# Ranking minibinder variants against a Hyphomonadaceae amine oxidase domain-containing protein

An arginine stands out at this site on the target, an amine oxidase domain-containing protein from Hyphomonadaceae. Its long, charged side chain sits on a strand beside a methionine, close to a patch of alanines and a proline.

Target sequence: MTERIAIIGAGLAGLSAARALTAAGHTPVVFEKSRGLGGRLATRRTEFGPIDHGAPGIPENVAIDGEAWPGADASMRQTGLPGVSALARKLSDGLEIRTQVEVQPLMRAGAAWALTDQAGASLGVFDRVLVTAPPVQAAALTAADAGLAAEVETAEMSPLWTLLLAFADPTGLEQEVLPLEGALSKAIPMLAKPGQTGLERWTVHASEAWSEANLELKKDDAAQALFDAFREQADVPGEPDYLAAHRWRYARVRTPLGRPFVANAEASLIAGGDWALGDLASHAIESGKAMAAHVLDAAG

Starting 73-residue minibinder: NKKIEALFEELIDYYKKFVYAAKILLNIVRTGESEYPVEVALSTINIMAYYIKQMEKTIEKIKEAVKEELKKH

Predicted structure:
């Protein structure tokens, strides 16, 4: 009952694991390196309003009780207001979450694990650590256990460039999700979200092929190239008043782990996430719950 | 050059973390004062190896940054 448990990552898997452990009477600490929660369910604030710069929604069948978005495609039937990051906040209620903390590779302290932040300051010693970062980062975090890290490295992710646009004057484009081709896959209007207000704003996803080929472009160059492609395909008039790109190095799952998590023999170190099972929000939640259940069995 | 300075700071940071891990290992070997001393020692060696690999990567980045900077002259 007095075990100290750390969870690294505040995406759906990490939050789901934290909720399950909390419901069972534990008090896990969640560490998140970014300012916000939700991982790829991310929202950028701009002077033109919020822009969901990763995945603007999740499917209807995910039991998170998000805001309905019936006019979107099947992958985005639920969303959050004012931005998609609000979905993660619903899961965070009552949890101890420390943001802007980049945990460094874990070191053993006897049977336990010592955590340090990016400045080398101690974050404490934890009896169990659940790592929900993407595979490359998870393998680095778990490097003290070479066997576990090697299993994590079998999972592969693919990147995604996203383009963020805002227009002070309406373009005349129909405000609906636009399927695209070639360098792009789709364009998603923020104003199509029920209850969304303000200036016209778009999130445009590059294709996987383009994202891989252009992964190391400077953000300004990627933004211009992606906008040029979007303008051509959708006949966008004029110039955007806000133009930016975001690089998600670990956006989609190419090769999953093939099971809900990997753990060492004593369940003191566990790694999982959406990448463990597949590409869906439901896979992230399933992995998170499975990691928590494994901890509860071992603690029992 | 700010880029090159940042890479040297990164290299120094990895070096400090390697030294910290080495001090822990040395203390375990010298005193035996640890739960599961063999397991902790082996895991600490893995961490030392990880930081060595990171330093090597950072040195390669420094090489490329220096090449690029000197080409401007």
């Amino acid at each position: 009952m007095t075990e100290r448990i750390a969870i690294i990552g505040a995406g759906l898997a990490g939050l789901s694991a934290a909720r399950a452990l909390t419901a069972a009477g534990h008090t896990p600490v969640v560490f998140e390196k970014s300012r916000g929660l939700g991982g790829r369910l991310a929202t950028r604030r701009t002077e033109f309003g919020p822009i969901d710069h990763g995945a603007p929604g999740i499917p209807e069948n995910v039991a998170i009780d998000g805001e309905a978005w019936p006019g979107a495609d099947a992958s985005m039937r639920q969303t959050g207001l004012p931005g998609v990051s609000a979905l993660a906040r619903k899961l965070s209620d009552g949890l101890e979450i420390r943001t802007q903390v980049e945990v460094q590779p874990l070191m053993r302290a006897g049977a336990a694990w010592a955590l340090t932040d990016q400045a080398g300051a101690s974050l404490g010693v934890f009896d169990r650590v659940l790592v929900t970062a993407p595979p490359v980062q998870a393998a680095a975090l778990t490097a003290a256990d070479a066997g576990l890290a090697a299993e994590v490295e079998t999972a592969e992710m693919s990147p995604l460039w996203t383009l963020l646009l805002a227009f002070a004057d309406p373009t005349g484009l129909e405000q609906e999700v636009l399927p695209l081709e070639g360098a792009l896959s789709k364009a998603i209007p923020m104003l199509a979200k029920p209850g969304q207000t303000g200036l016209e704003r778009w999130t445009v996803h590059a294709s996987e092929a383009w994202s891989e080929a252009n992964l190391e472009l400077k953000k300004d160059d990627a933004a211009q190239a992606l906008f040029d492609a979007f303008r051509e395909q959708a006949d966008v008039p004029g110039e955007p008043d806000y133009l930016a790109a975001h690089r998600w190095r670990y956006a989609r799952v190419r090769t999953p782990l093939g099971r809900p998590f990997v753990a060492n023999a004593e369940a003191s170190l566990i790694a999982g996430g959406d990448w463990a099972l597949g590409d869906l929000a439901s896979h992230a939640i399933e992995s998170g719950k499975a990691m928590a259940a494994h901890v509860l069995d071992a603690a029992g | 050059n700010k880029k090159i300075e940042a890479l040297f700071e990164e290299l120094i940071d990895y070096y400090k973390k390697f030294v910290y891990a080495a001090k822990i290992l040395l203390n375990i070997v010298r005193t035996g004062e640890s739960e599961y001393p063999v397991e902790v020692a082996l895991s600490t060696i893995n961490i030392m190896a990880y930081y060595i690999k990171q330093m090597e990567k950072t040195i390669e980045k420094i090489k490329e940054a220096v090449k690029e900077e000197l080409k401007k002259h």

All structures and outcomes here come from computational prediction, not from an assay.

At the start, the binder's second helix lies against target Arg108 and the patch formed by Pro105, Ala140, Ala143 and Ala144. Its first helix reaches target Gln104 and Met107. Every substitution is in the binder, and each variant is compared with the parent sequence, meaning the best design up to that point.

## 1. A21I, S43W and I47Y

Binder Ala21, in helix 1, only grazes target Met107. In helix 2, Ser43 rests against target Arg108 and Ala144, and Ile47 against Ala143 and Ala144. What these substitutions do, basically, is sharply reduce predicted binding. No reliable pose emerges. All three add bulk, so crowding is plausible, but none can be singled out.

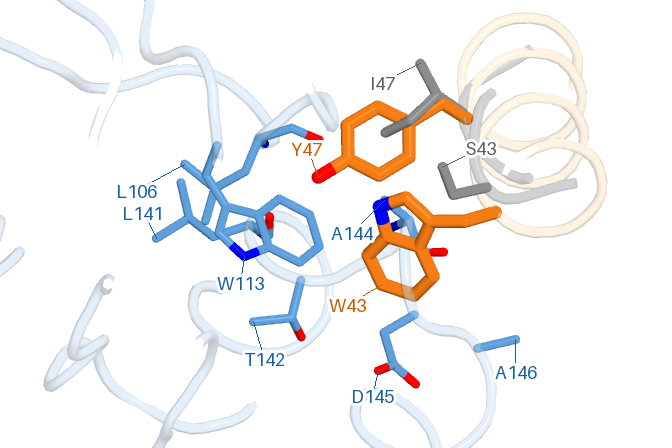
I47Y and S43W overlaid on the parent pose near target Leu106, Trp113 and Ala144, with old side chains gray, new ones orange and target residues blue. Dashes in these pictures mark polar contacts in a single prediction; some don't hold up in repeat predictions, and the text doesn't count them.

## 2. K17S, S34T and V40T

Binder Lys17, in helix 1, hydrogen-bonds to target Gln104. Loop residue Ser34 has no stable contact, and Val40, in helix 2, touches target Arg108 and Gly110. Introducing this set greatly decreases predicted affinity, and the binder can no longer be placed with confidence. Serine may be too short to reach Gln104, although the effects cannot be separated.

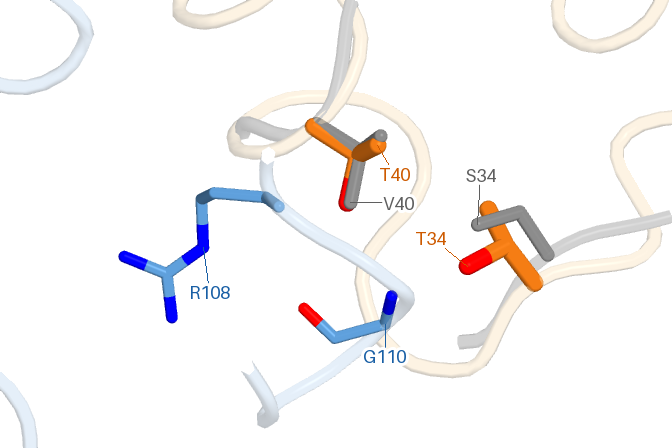
V40T and S34T overlaid on the parent pose, with target Arg108 and Gly110.

## 3. I47R

Binder Ile47 sits against target Ala143 and Ala144. For modelled binding, arginine here is very harmful, leaving no dependable pose. The likely problem is that alanine methyl groups offer nothing to compensate for burying a long, charged side chain.

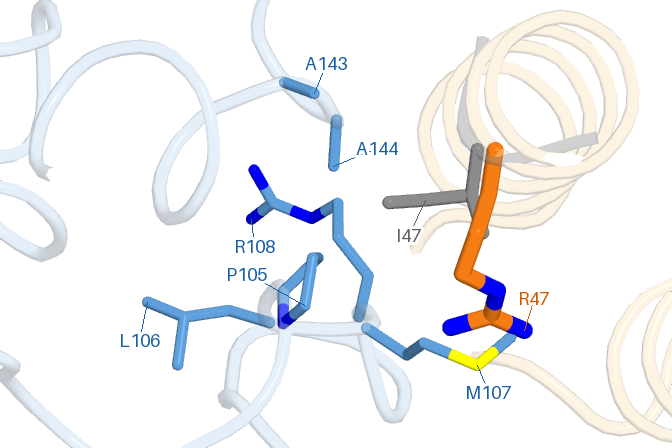
I47R overlaid on the parent pose near target Pro105, Met107, Ala143 and Ala144.

## 4. S43W

Binder Ser43, which touches target Arg108 and Ala144, now changes alone. The variant is predicted to underperform the parent sequence by a wide margin. Its position on the target is uncertain, but an indole ring probably cannot fit where serine lets the helix approach closely.

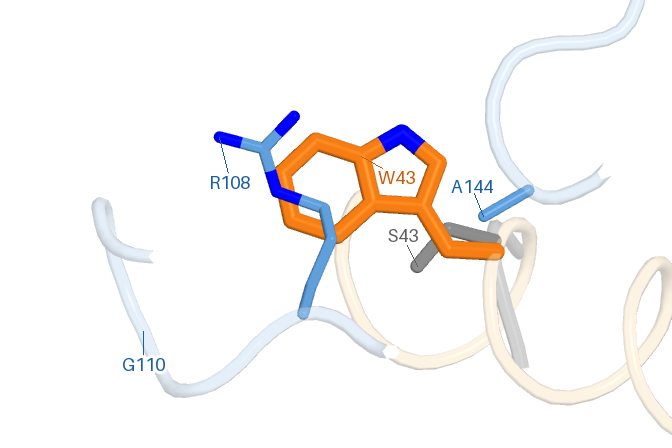
S43W overlaid on the parent pose beside target Arg108, Gly110 and Ala144.

## 5. I47M

This swaps binder Ile47, against target Ala143 and Ala144, for another nonpolar residue. What I47M does is cut predicted binding severely, with no trustworthy pose remaining. Hydrophobicity alone seems insufficient: methionine is longer and more flexible, and may not reproduce the compact fit of a branched isoleucine.

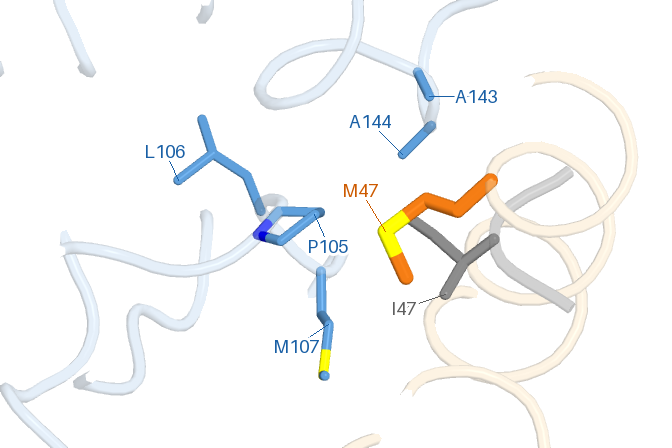
I47M with target Pro105, Met107, Ala143 and Ala144.

## 6. K2L

Binder Lys2, at the start of helix 1, has no lasting contact with the target. Introducing K2L increases predicted affinity, and this variant becomes the parent sequence.

Leu2 settles against target Leu217, plausibly adding a hydrophobic foothold away from the central patch. Helix 2 adjusts too. Binder Ser43 trades its packing against target Arg108 and Ala144 for contact with Met107 and a hydrogen bond to the Arg108 backbone, while binder Ile47 picks up target Pro105. The benefit may therefore be partly indirect.

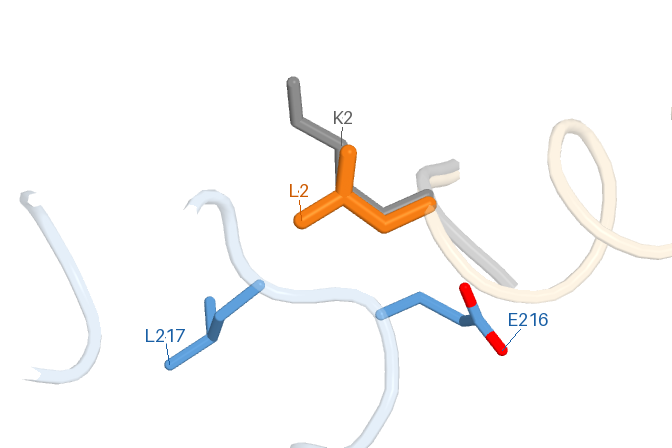
K2L beside target Glu216 and Leu217, with the earlier binder overlaid on the variant's pose.

## 7. I47R with Leu2 present

Binder Ile47 now nestles among target Pro105, Met107 and Ala143. For predicted binding, arginine is again very harmful, and no convincing complex forms. Those neighbours are all nonpolar, so the same mismatch of charge and size probably applies.

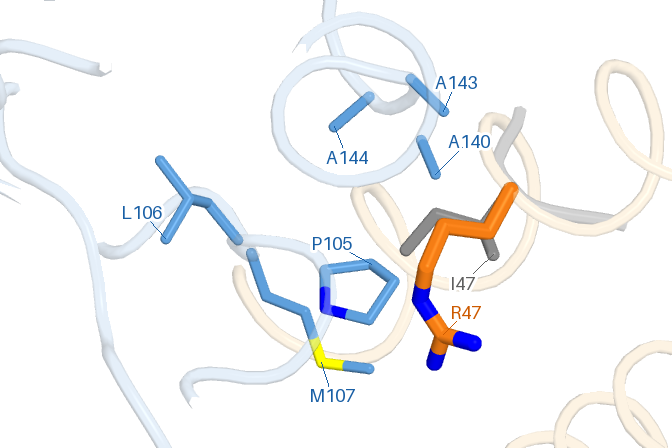
I47R overlaid on the parent pose among target Pro105, Met107, Ala140 and Ala143.

## 8. E39R

Binder Glu39, in helix 2, touches target Gly110 and hydrogen-bonds to its backbone. In the prediction, E39R falls far behind the parent sequence and yields no reliable pose. Arginine cannot accept a hydrogen bond as a carboxylate does, and nearby target Arg108 may also repel it.

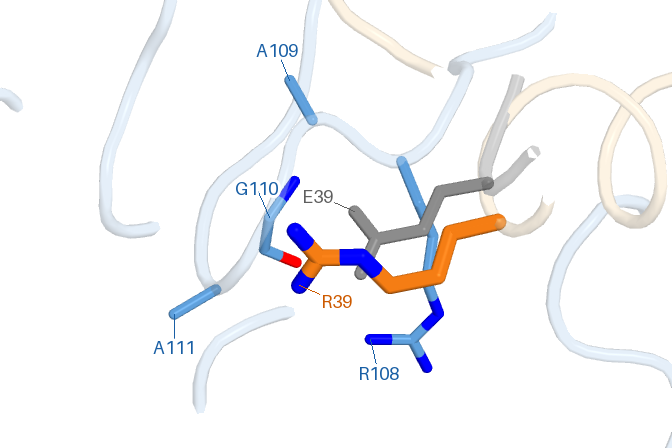
E39R overlaid on the parent pose along target Arg108, Ala109, Gly110 and Ala111.

## 9. I47L

Binder Ile47, against target Pro105, Met107 and Ala143, becomes its isomer. Basically, I47L reduces expected binding drastically, and the placement becomes uncertain. Since leucine has the same size and similar hydrophobicity, the position of the branch seems to matter in this parent sequence.

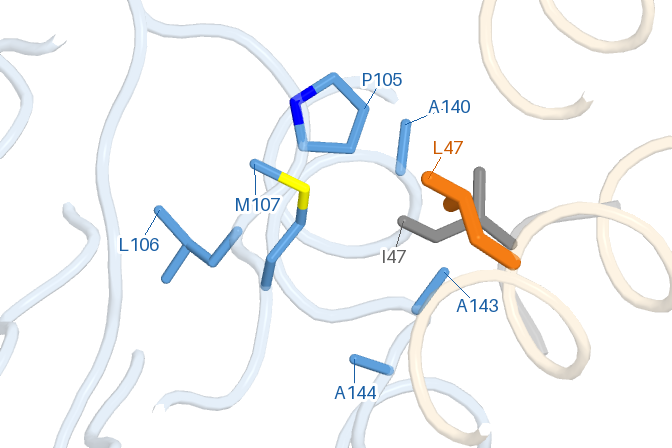
I47L with target Pro105, Met107, Ala140 and Ala143.

## 10. V29I

Binder Val29, in helix 1, makes no persistent target contact. Introducing V29I leaves predicted affinity about the same, so it is not carried forward. Ile29 does not engage the target either, which presumably explains why the extra carbon matters so little.

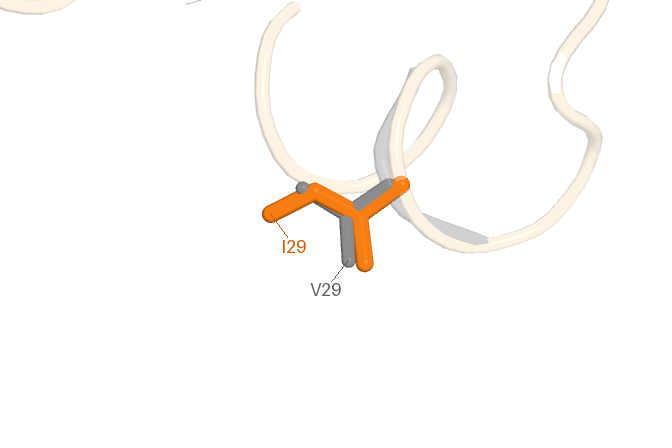
V29I, with no target residue near enough to be drawn.

## 11. L2E, Y36N and I47L

Binder Leu2 touches target Leu217, loop residue Tyr36 lies on target Ala109 and Gly110, and Ile47 meets target Pro105, Met107 and Ala143. For computed binding, the combination is roughly inconsequential, and the parent sequence stays.

The pose shifts, however. Glu2 has no stable contact, Asn36 only brushes target Gly110 and Ala111, and Leu47 sits against target Met107 and Ala144. Binder Lys17 regains its hydrogen bond to target Gln104, and Tyr20 its contact with Met107, while binder Glu39 approaches the like-charged target Glu266. The rearrangement may accommodate a leucine that fared badly alone, a reminder that substitution effects need not add up.

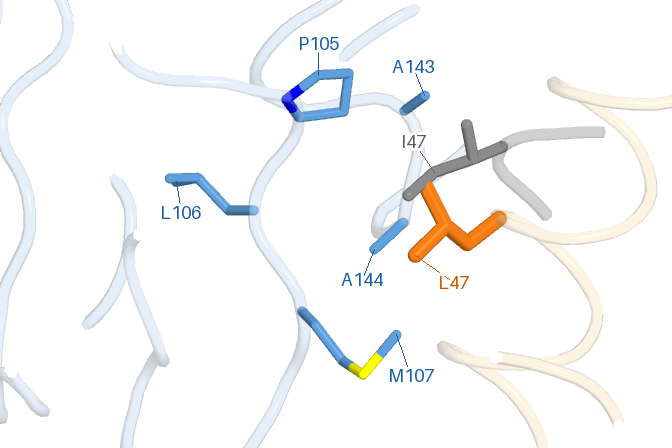
I47L in the triple variant, with target Pro105, Met107, Ala143 and Ala144.

## 12. E39D

Binder Glu39, hydrogen-bonded to the target's Gly110 backbone, loses one methylene but keeps its charge. This variant is predicted to outperform the parent sequence by a large margin, and it takes over that role.

Asp39 retains the hydrogen bond and now lies against target Arg108. The shorter side chain probably holds its carboxylate in place with less flexibility to give up, near a positive charge. Together with E39R, this suggests that both charge and reach matter.

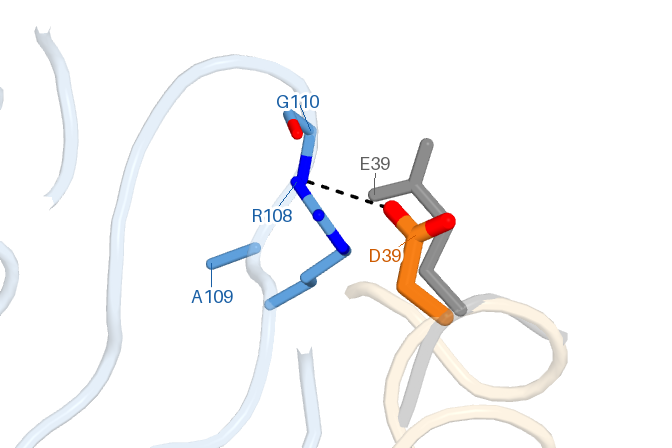
E39D beside target Arg108, Ala109 and Gly110.

## 13. A6I, Y14H and N46E

In binder helix 1, Ala6 touches target Glu216 and Tyr14 skims target Val136. In helix 2, Asn46 rests on target Ala144 and hydrogen-bonds to its backbone. What this set does is weaken predicted binding greatly, so it is dropped.

Ile6 still meets Glu216, His14 has no lasting contact, and Glu46 touches Ala144 without the hydrogen bond. Binder Leu2 also loses target Glu216, and Ile47 loses target Ala143. Unlike asparagine, glutamate cannot donate a hydrogen bond to a backbone carbonyl. That may contribute, but N46E is not tested alone.

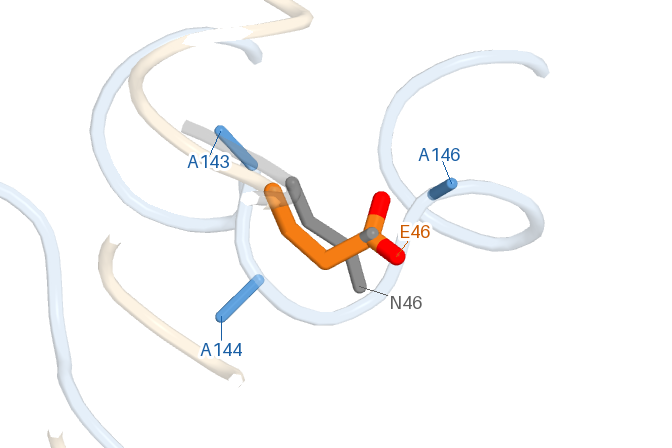
N46E with target Ala143, Ala144 and Ala146.

## 14. V40S

In the current parent sequence, binder Val40 makes only glancing contact with target Met107 and Arg108. Introducing serine leaves modelled affinity essentially unchanged, and valine stays. Ser40 is just as peripheral, which probably explains the tolerance. Binder Ile47 loses contact with target Met107 and Ala143 at no evident cost.

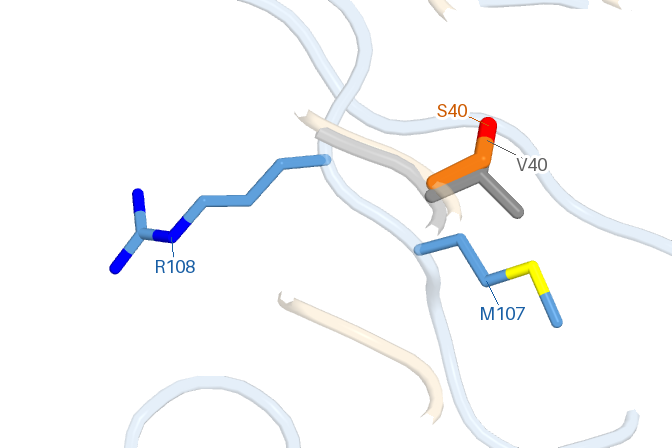
V40S beside target Met107 and Arg108.

## 15. Y20K, T44N and Y50F

Binder Tyr20, in helix 1, lightly touches target Gly120. In helix 2, Thr44 grazes target Met107, and Tyr50 covers target Ala139, Ala140 and Ala143. For predicted binding, the set is beneficial, and all three substitutions are kept.

Lys20 hydrogen-bonds to target Gln104, Asn44 remains marginal, and Phe50 covers the same alanines. Meanwhile, binder Ile24 and Ile47 lose target Met107, and Ile47 also loses Ala143. The new hydrogen bond could help, as could removing a hydroxyl near a nonpolar surface, but no variant separates these effects.

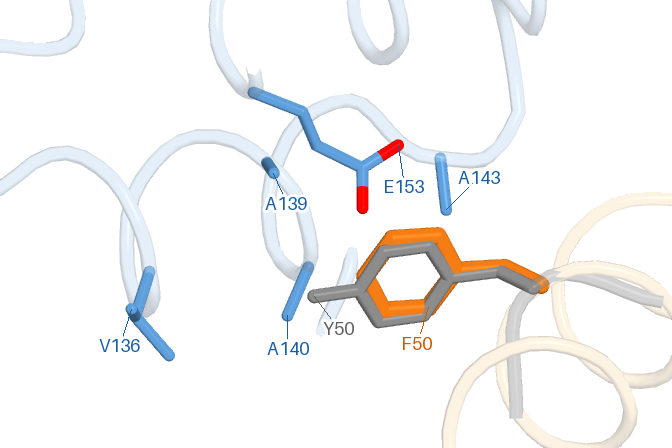
Y50F with target Val136, Ala139, Ala140, Ala143 and Glu153.

## What this target wants from a binder

The best design overall carries K2L, Y20K, E39D, T44N and Y50F, and its predicted binding is far better than that of the start.

Final sequence: NLKIEALFEELIDYYKKFVKAAKILLNIVRTGESEYPVDVALSNINIMAFYIKQMEKTIEKIKEAVKEELKKH

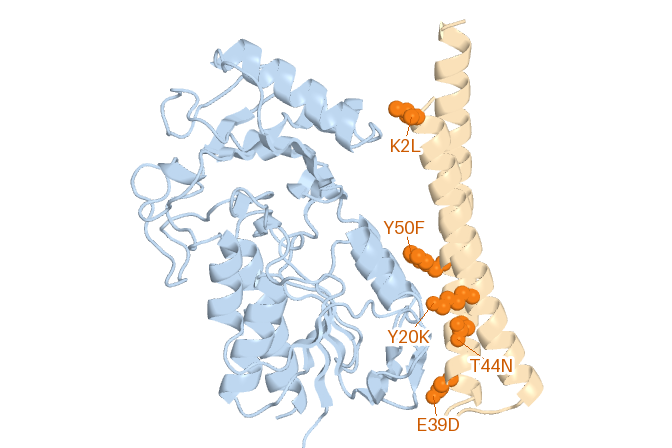
The whole final complex, with the target pale blue, the binder pale orange and side chains that differ from the start as orange spheres.

The predictions favor an interface carried mainly by binder helix 2, with short polar side chains addressing the target's backbone. Asp39 hydrogen-bonds to target Gly110, Ser43 to Arg108, and Asn46 to Ala144. Nonpolar residues cover the neighbouring patch, with Ile47 on target Pro105 and the ring of Phe50 on the alanines. Farther along, binder Lys53 and Lys57 form salt bridges with target Glu153, and Gln54 hydrogen-bonds to it, though no variant tests these positions.

Around that core, the models favor a leucine at binder position 2 against target Leu217. The best design also has a hydrogen-bond donor at position 20 for target Gln104, and Tyr36 over target Ala109 and Gly110. Binder positions 29 and 40 tolerate the single substitutions tried.

The predictions argue against a positive charge at binder position 39, a bulky ring at 43 and, less certainly, an acid at 46. Position 47 is best left as isoleucine: arginine, methionine and leucine each fare far worse alone, and leucine is tolerated only alongside other substitutions in a shifted pose.